Remodelling a nanobody against an SMI1/KNR4 family protein

The target, an SMI1/KNR4 family protein from Pseudomonadota or possibly one domain of it: MSPVPASEIDSLEQRLGCAIPPLLRTYHEHIGTLELAETLCSVQPASYVAIEPLIDAYPGITDLLEDLPDSDELRNLVDQLIAFGDYLGNGNLWCFHRVTGEVWYFDHDCPPMLTQMFSDVGQYLDLIMFKCLLTVHGEEDNEEMLREKLGDALVEKWMY

The starting binder, a 126-residue nanobody: QVQLVESGGGLVQAGDSLRLSCAASGRTSDIFLMAWFRQAPGKEREFVAAIVLDDGSTYYADSVRGRFTISKDNAKNTVNLRMNSLKSEDTAIYYCAAPRKGEYGGVYRPETLSYWGQGTQVTVSS

Predicted structure:
């Protein structure tokens, strides 16, 4: 995927009603073609992997919310999340919170449905680069080291 | 085009409570949330709390959750920070801040916010 012109990123931000995180903008504007361990969502409206509000990226989430206690709290959270990454194309999505900048993981299969995983997109990108380095060095299966460095919650989501 | 003015700082003893206020003026329709940051001597500015102006959603740093409460008064375009159970480590200059409407929120990171007040000193003595 080629680098994206700034004007297209500007158009995306206008549709979203907010800017995307600066590091995510920098990645798309200057890199865009780097193959990562996970698929980053497209700035352009492409198939189902576009950068867009979580409720638009996974419309079935309204049905999931109706089945849960405390759905008002979760609905409010969902309204603030913007999908920017697609884990393995399985319907699970990485999102940033438009107010806090925190990175959340949406898991449509396994509770909990929403998990706060990183304080910002920079930490997410550091993880992805760390994952790539582990793969290059043949260490991607060293679960003990991964849990020690990354914490149990992240490893549980990442190993699936 | 938005001016933010803090008030309510002062000297208090550990365990006391204090209320800070932030008044917004100018084109207040240009902001969608207001946040408090603080900066202790020799340290970087850190996030304290934020409130989204249209739906009232609140966000807190872990170090203040349960002790501080942020609230808004839409009639006066003000946001208040009630600080209970104050500790000496709460001593700092407290700043009110807001992003411009349409900007990235990222409120935990001060570089994402466009509007800043001048700050008000809170000193907690033991």
């Amino acid at each position: 995927m080629s680098p994206v012109p700034a004007s297209e990123i500007d158009s995306l931000e206008q549709r979203l009603g907010c800017a995307i995180p600066p590091l995510l903008r920098t990645y798309h504007e200057h890199i865009g073609t780097l193959e990562l361990a996970e698929t980053l969502c497209s700035v352009q409206p492409a198939s189902y992997v576009a950068i867009e509000p979580l409720i638009d990226a996974y419309p079935g989430i309204t049905d999931l919310l109706e089945d849960l206690p405390d759905s008002d709290e979760l609905r409010n959270l969902v309204d603030q999340l913007i999908a920017f990454g697609d884990y393995l194309g399985n319907g699970n999505l990485w999102c940033f919170h438009r107010v806090t900048g925190e990175v959340w993981y949406f898991d449509h299969d396994c509770p909990p449905m929403l998990t706060q995983m990183f304080s910002d997109v920079g930490q997410y990108l550091d993880l992805i680069m760390f994952k790539c380095l582990l793969t290059v060095h043949g260490e991607e299966d060293n679960e003990e080291m991964l849990r020690e460095k990354l914490g149990d919650a992240l490893v549980e989501k990442w190993m699936y | 085009q938005v001016q933010l003015v803090e008030s309510g700082g002062g000297l208090v003893q550990a365990g006391d409570s204090l209320r800070l206020s932030c008044a917004a003026s100018g084109r207040t329709s240009d902001i969608f949330l207001m946040a408090w940051f603080r900066q202790a001597p020799g340290k970087e500015r850190e996030f304290v709390a934020a409130i989204v102006l249209d739906d009232g959603s609140t966000y807190y740093a872990d170090s203040v959750r349960g002790r501080f409460t942020i609230s808004k008064d839409n009639a006066k375009n003000t946001v208040n920070l009630r600080m209970n159970s104050l500790k000496s480590e709460d001593t700092a200059i407290y700043y009110c801040a807001a992003p411009r409407k349409g900007e990235y929120g990222g409120v935990y990171r001060p570089e994402t916010l466009s509007y800043w007040g001048q700050g008000t000193q809170v000193t907690v003595s033991s």

The site centred on a target loop, Arg98-Val99-Thr100, flanked by strand residues His97, Gly101 and Glu102, with a second stretch from Ala19 to Pro22 alongside. The binder's CDR3 hydrogen-bonded to the backbone of both, its Tyr104 lay against the second stretch, and its Tyr108 reached Thr100 and Glu102. From CDR2, Val52 and Tyr59 leaned on the target's Val99.

Nothing here was measured; every structure and effect is a computed prediction. Numbering runs sequentially along each chain, not by an antibody scheme. All substitutions were in the binder, and each mutant was built on and compared with the baseline, the best design up to that point.

The outcome of serine 57 to tyrosine, glycine 105 to valine and valine 107 to leucine was an improvement in predicted binding. Tyr57 reached the target's Asn76, where serine had made no steady contact. Val105 rested on the target's Val99, and the backbone hydrogen bonds of positions 105 and 107 moved from Arg98 and Val99 to Gly101 and Thr100, while the binder's Gly102 lost its bond to Ala19. Credit could not be divided, and all three substitutions entered the baseline.

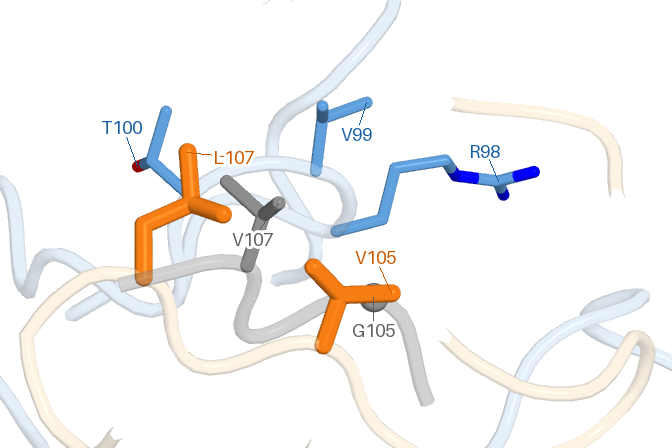
Glycine 105 to valine and valine 107 to leucine beside target Arg98, Val99 and Thr100, with old side chains gray, new ones orange and target residues blue. Dashes in these pictures mark polar contacts in a single prediction; only those that persist from model to model count as bonds in the text.

Against that baseline, tyrosine 57 to glycine, tyrosine 108 to arginine and arginine 109 to lysine lost heavily on predicted binding. No reliable pose emerged. The mutant gave up the ring on the target's Asn76 and the one on Glu102 and Ser119, and altered the residue touching Asp120. Losing aromatic surface was a plausible cause.

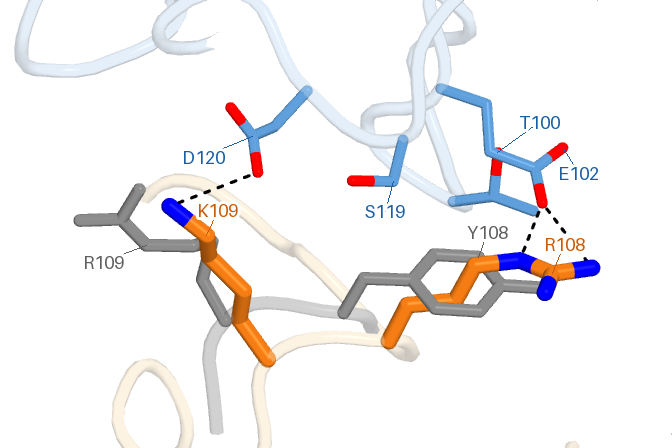
Tyrosine 108 to arginine and arginine 109 to lysine near target Thr100, Glu102, Ser119 and Asp120.

For the binder carrying tyrosine 57 to serine and proline 110 to alanine, predicted association was disfavored relative to the baseline. Its placement was uncertain. Serine may have been too short to reach the target's Asn76, but Pro110, despite having no steady target contact, may also have mattered by stiffening CDR3.

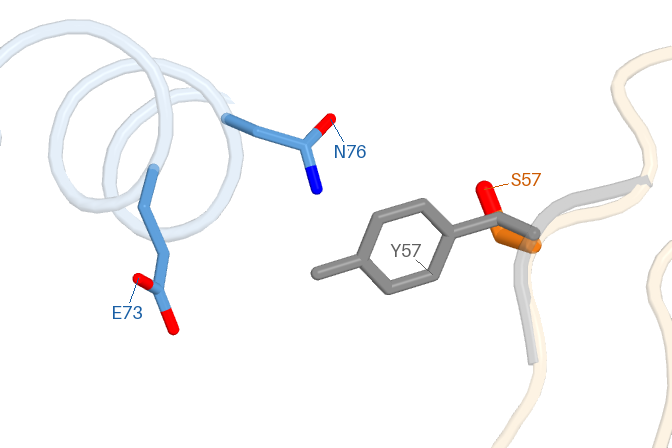
Tyrosine 57 to serine near target Glu73 and Asn76.

Bearing leucine 107 to valine, a return to the starting residue, the binder was predicted to bind more strongly. Leucine had packed against and backbone-bonded to the target's Thr100. Valine restored the backbone bond to Val99 and touched both residues, and the binder's Tyr108 regained Thr100, although contacts with Gly101, Ser119 and Asp120 faded. A β-branched side chain favors an extended backbone, which may have suited this pairing. Val107 was kept.

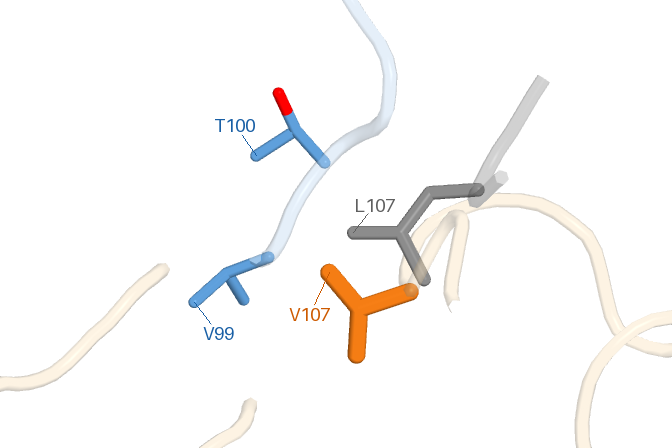
Leucine 107 to valine beside target Val99 and Thr100.

Computationally, the binder carrying valine 105 to aspartate bound very unfavorably compared with the baseline. Valine had only grazed the target from Arg98 to Gly101, so lost packing explained little, and the mutant found no convincing pose. In this particular arrangement, a carboxylate may have been costly to strip of water.

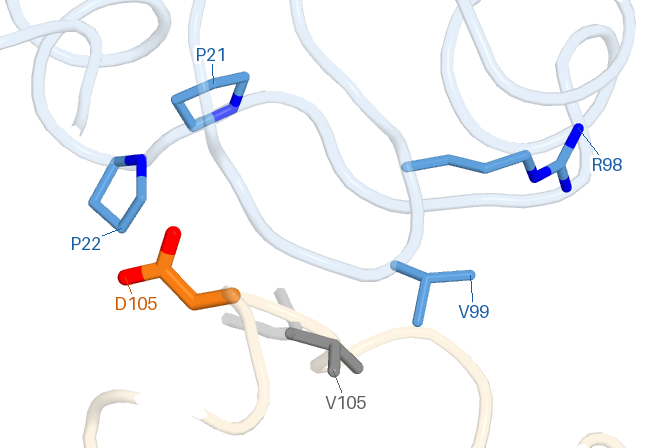
Valine 105 to aspartate, laid onto the baseline pose, near target Pro21, Pro22, Arg98 and Val99.

With leucine 33 to isoleucine, tyrosine 59 to alanine and arginine 109 to threonine, predicted binding went down sharply. The complex could not be modelled with confidence. Leu33 and Arg109 had only brushed the target, whereas Tyr59 had covered its His97, Val99 and Thr100, making the missing ring the likeliest suspect, though it was not tested alone.

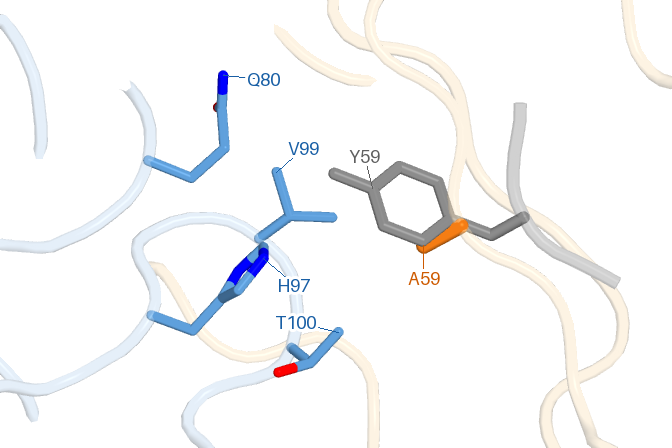
Tyrosine 59 to alanine near target Gln80, His97, Val99 and Thr100.

The outcome of glutamate 103 to valine and glycine 106 to asparagine was a large loss in predicted engagement. Glu103 had made glancing contact with the target's Ala19, and Gly106 with Val99 through Gly101. No dependable pose remained. Glycine may have allowed a close approach or a backbone turn that asparagine could not match.

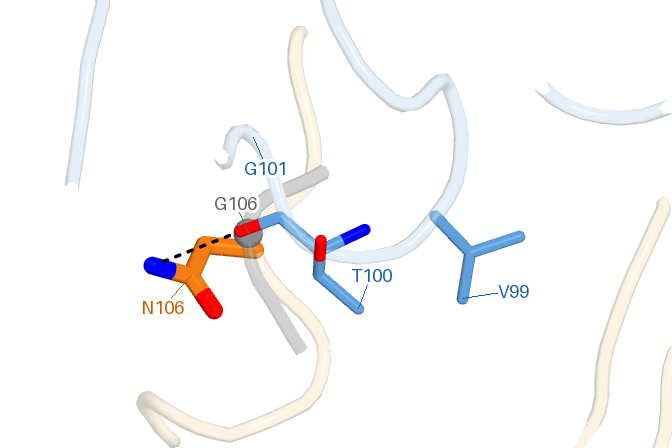
Glycine 106 to asparagine beside target Val99, Thr100 and Gly101.

Against the baseline, valine 52 to isoleucine lost badly on predicted binding. Val52 had no steady target contact at this stage, yet one extra carbon left the binder without a settled position. The contacts did not explain this.

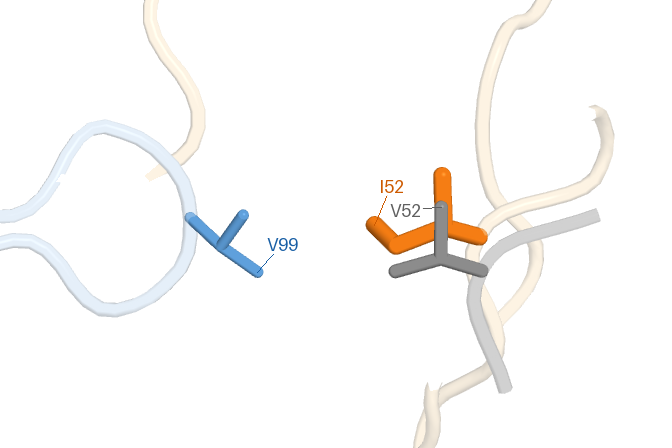
Valine 52 to isoleucine near target Val99.

For the binder carrying arginine 109 to lysine, predicted association was about on par with the baseline. Arginine had scarcely reached the target's Asp120, while lysine formed a salt bridge with it. Exposed ion pairs often gain little over hydration, which might account for the tie. Arg109 stayed.

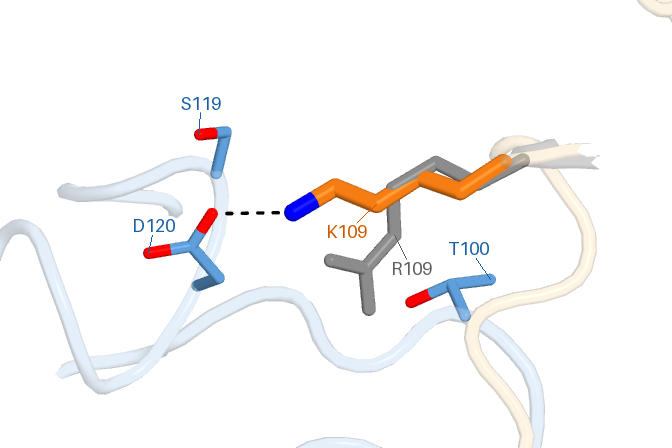
Arginine 109 to lysine near target Thr100, Ser119 and Asp120.

Bearing tyrosine 59 to phenylalanine and valine 105 to aspartate, the binder was predicted to bind more strongly. The pose shifted. Phe59 kept the target's Val99 and Thr100 but left His97, and Asp105 settled against Pro22. CDR1 joined in, with Phe32 on the target's Cys18 and Ala19 and Leu33 on Val99, while the binder's Tyr57 left Asn76 and its Tyr104 left Pro21 and Pro22.

The same aspartate had fared very poorly alone, so removing the hydroxyl at position 59 perhaps allowed a pose that could accommodate it. Phenylalanine was never tried by itself, and both substitutions were carried forward.

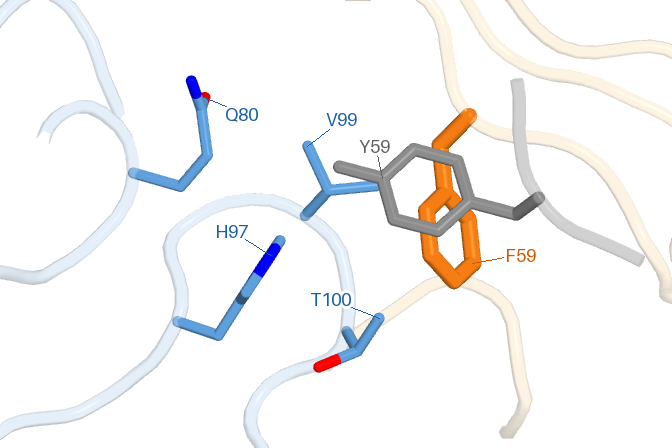
Tyrosine 59 to phenylalanine near target Gln80, His97, Val99 and Thr100.

Computationally, the binder carrying aspartate 55 to glutamate and tyrosine 57 to histidine bound far less favorably than the new baseline. In the shifted pose, Asp55 had formed a salt bridge with the target's Arg98, and Tyr57 had lain on Gln80 and Val99. The mutant had no trustworthy pose. Glutamate kept the charge but may have overreached, and histidine offered a smaller, more polar ring.

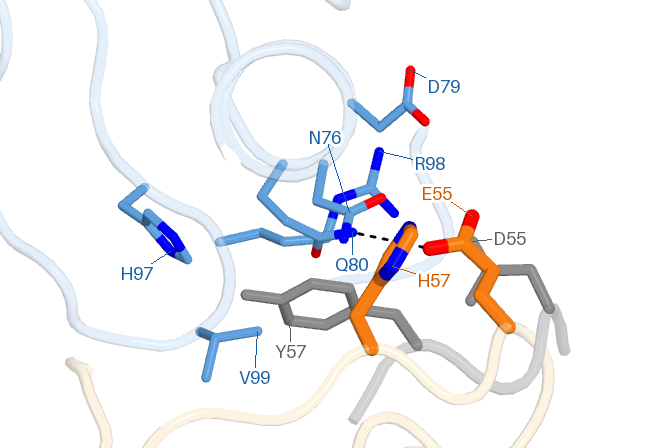
Aspartate 55 to glutamate and tyrosine 57 to histidine near target Asn76, Asp79, Gln80, His97, Arg98 and Val99.

With valine 52 to glycine and glycine 106 to asparagine, predicted binding fell steeply. No clear docking position was found. Val52 had by now come to rest on the target's Arg98, and glycine removed that support. Asn106, replacing a glycine that skimmed the target's Val99 through Gly101, had again appeared in a poor mutant, though never on its own.

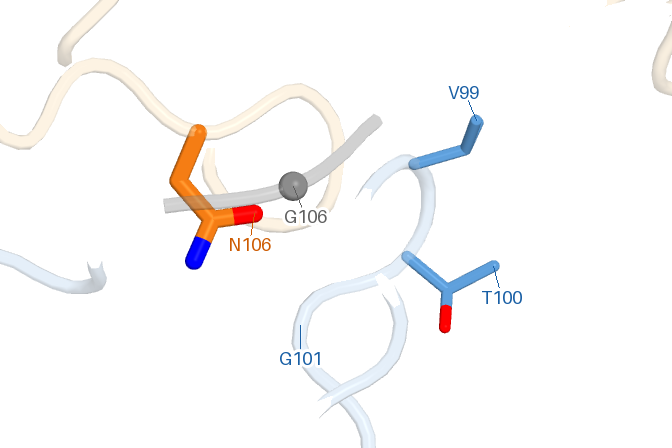
Glycine 106 to asparagine, laid onto the baseline pose, beside target Val99, Thr100 and Gly101.

The outcome of aspartate 54 to phenylalanine and aspartate 105 to alanine was a large predicted loss of binding. Asp54 had sat at the fringe of the target's Gly17 and Arg98, and Asp105 against Pro22. The modelled pose became unreliable. A bulky ring beside Arg98, the loss of a complementary charge there, or reduced contact with Pro22 could each have contributed.

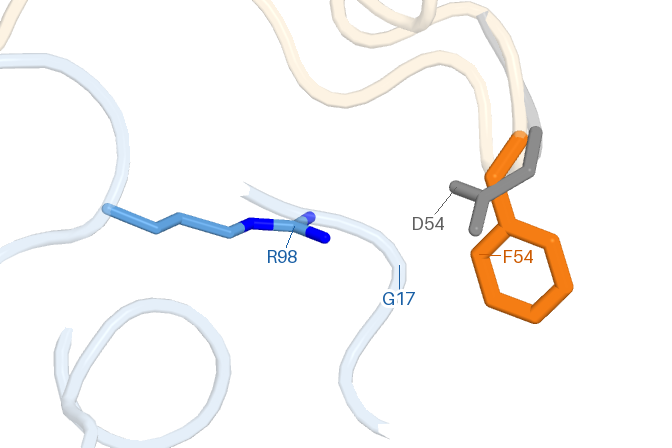
Aspartate 54 to phenylalanine, laid onto the baseline pose, near target Gly17 and Arg98.

Against the baseline, lysine 101 to serine won on predicted binding. Lysine had lain against the target's helical Glu13 without forming a salt bridge, whereas serine hydrogen-bonded to it. A short hydroxyl-bearing side chain probably met the carboxylate at less cost than ordering a long, flexible one. Ser101 joined the baseline.

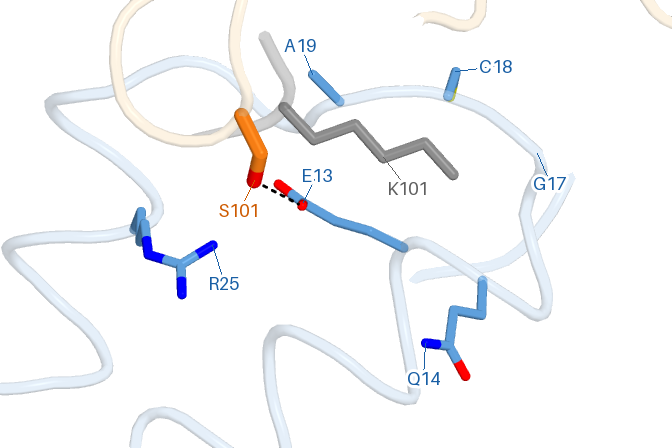
Lysine 101 to serine near target Glu13, Gln14, Gly17, Cys18, Ala19 and Arg25.

For the binder carrying tyrosine 104 to isoleucine, predicted association was strongly disfavored. Tyrosine had packed against the target's Ala19 and hydrogen-bonded to the backbone of Val99, linking the two halves of the site. Isoleucine, with neither a flat ring nor a hydroxyl, presumably could not do both jobs, and no credible pose survived.

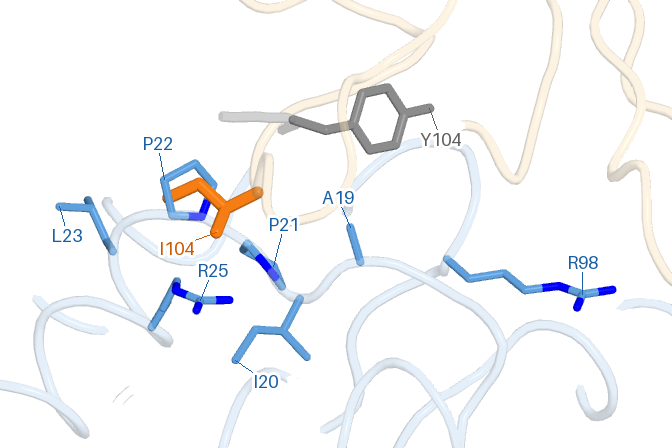
Tyrosine 104 to isoleucine, laid onto the baseline pose, near target Ala19 through Leu23, Arg25 and Arg98.

Bearing aspartate 105 to phenylalanine, the binder was predicted to bind much less strongly. The ring still touched the target's Pro22, as aspartate had, but the binder's Tyr104 lost Ala19 and its Arg109 lost the salt bridge that it made with Asp120 in the baseline. The added bulk seemed to disturb the surrounding CDR3 contacts.

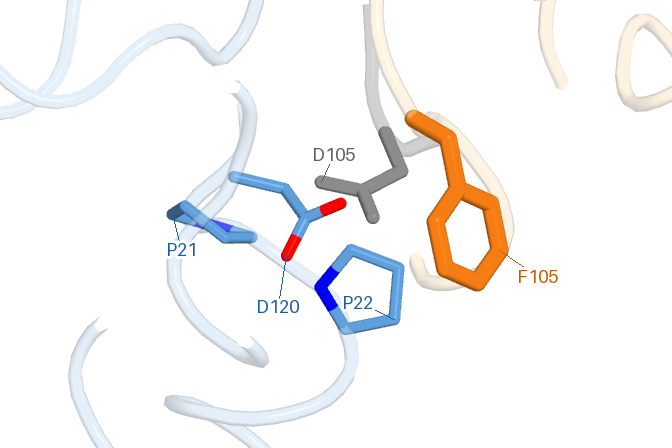
Aspartate 105 to phenylalanine near target Pro21, Pro22 and Asp120.

Computationally, the binder carrying valine 52 to tryptophan, aspartate 55 to glutamate and tyrosine 57 to serine bound very unfavorably compared with the baseline. It could not be placed with any assurance. Both residues holding the target's Arg98 had grown, and the ring on Gln80 and Val99 was gone, so crowding and lost packing were both possible causes.

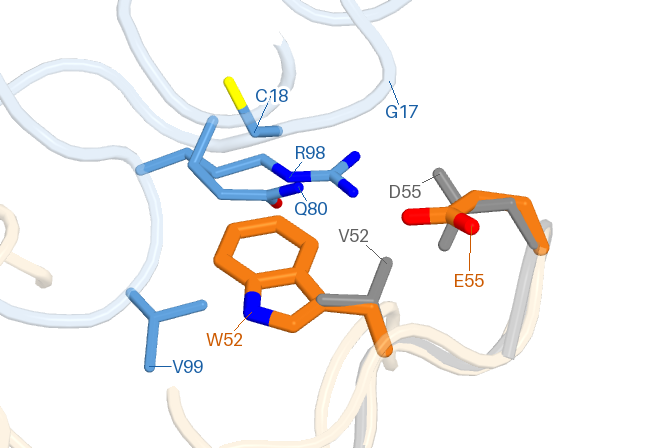
Valine 52 to tryptophan and aspartate 55 to glutamate, laid onto the baseline pose, near target Gly17, Cys18, Gln80, Arg98 and Val99.

The best design overall was the baseline that acquired Ser101, differing from the start by Tyr57, Phe59, Ser101 and Asp105. It was predicted to bind far better than the starting nanobody, with moderate confidence in the modelled interface.

Its sequence: QVQLVESGGGLVQAGDSLRLSCAASGRTSDIFLMAWFRQAPGKEREFVAAIVLDDGYTFYADSVRGRFTISKDNAKNTVNLRMNSLKSEDTAIYYCAAPRSGEYDGVYRPETLSYWGQGTQVTVSS

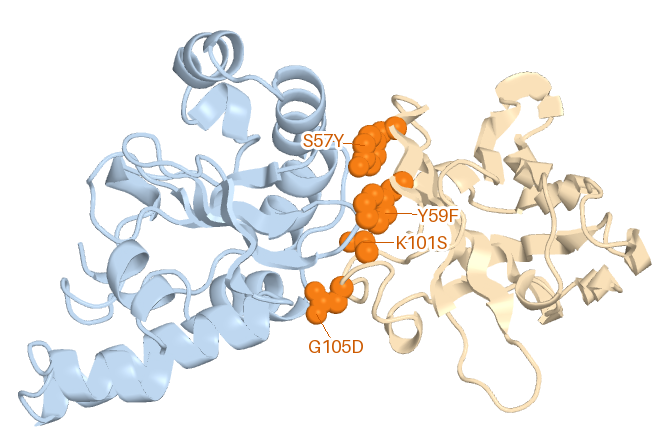
The whole final complex, with the target pale blue, the binder pale orange and side chains that differ from the start as orange spheres.

For this target, the predictions favored a binder that wrapped the Arg98-Val99-Thr100 loop. On the binder, that meant Leu33 and aromatic rings at 57 and 59 around the target's Val99, valine at 107 for backbone pairing, and tyrosine at 104 to link that loop to Ala19. The target's Arg98 was met by a compact valine at 52 and an aspartate at 55. Around the rim, the favored design placed Phe32 on the target's Cys18 and Ala19, Tyr108 on Thr100 and Glu102, a short hydrogen-bonding residue at 101 for Glu13, and a positive charge at 109 for Asp120.

The predictions argued against isoleucine at 52 or 104, leucine at 107 and a bulky ring at 105, and supported Asp105 only in company with Phe59. Shrinking the aromatics at 57, 59 or 108, replacing Gly106 and lengthening Asp55 also looked worth avoiding, although that evidence came only from mutants with several substitutions.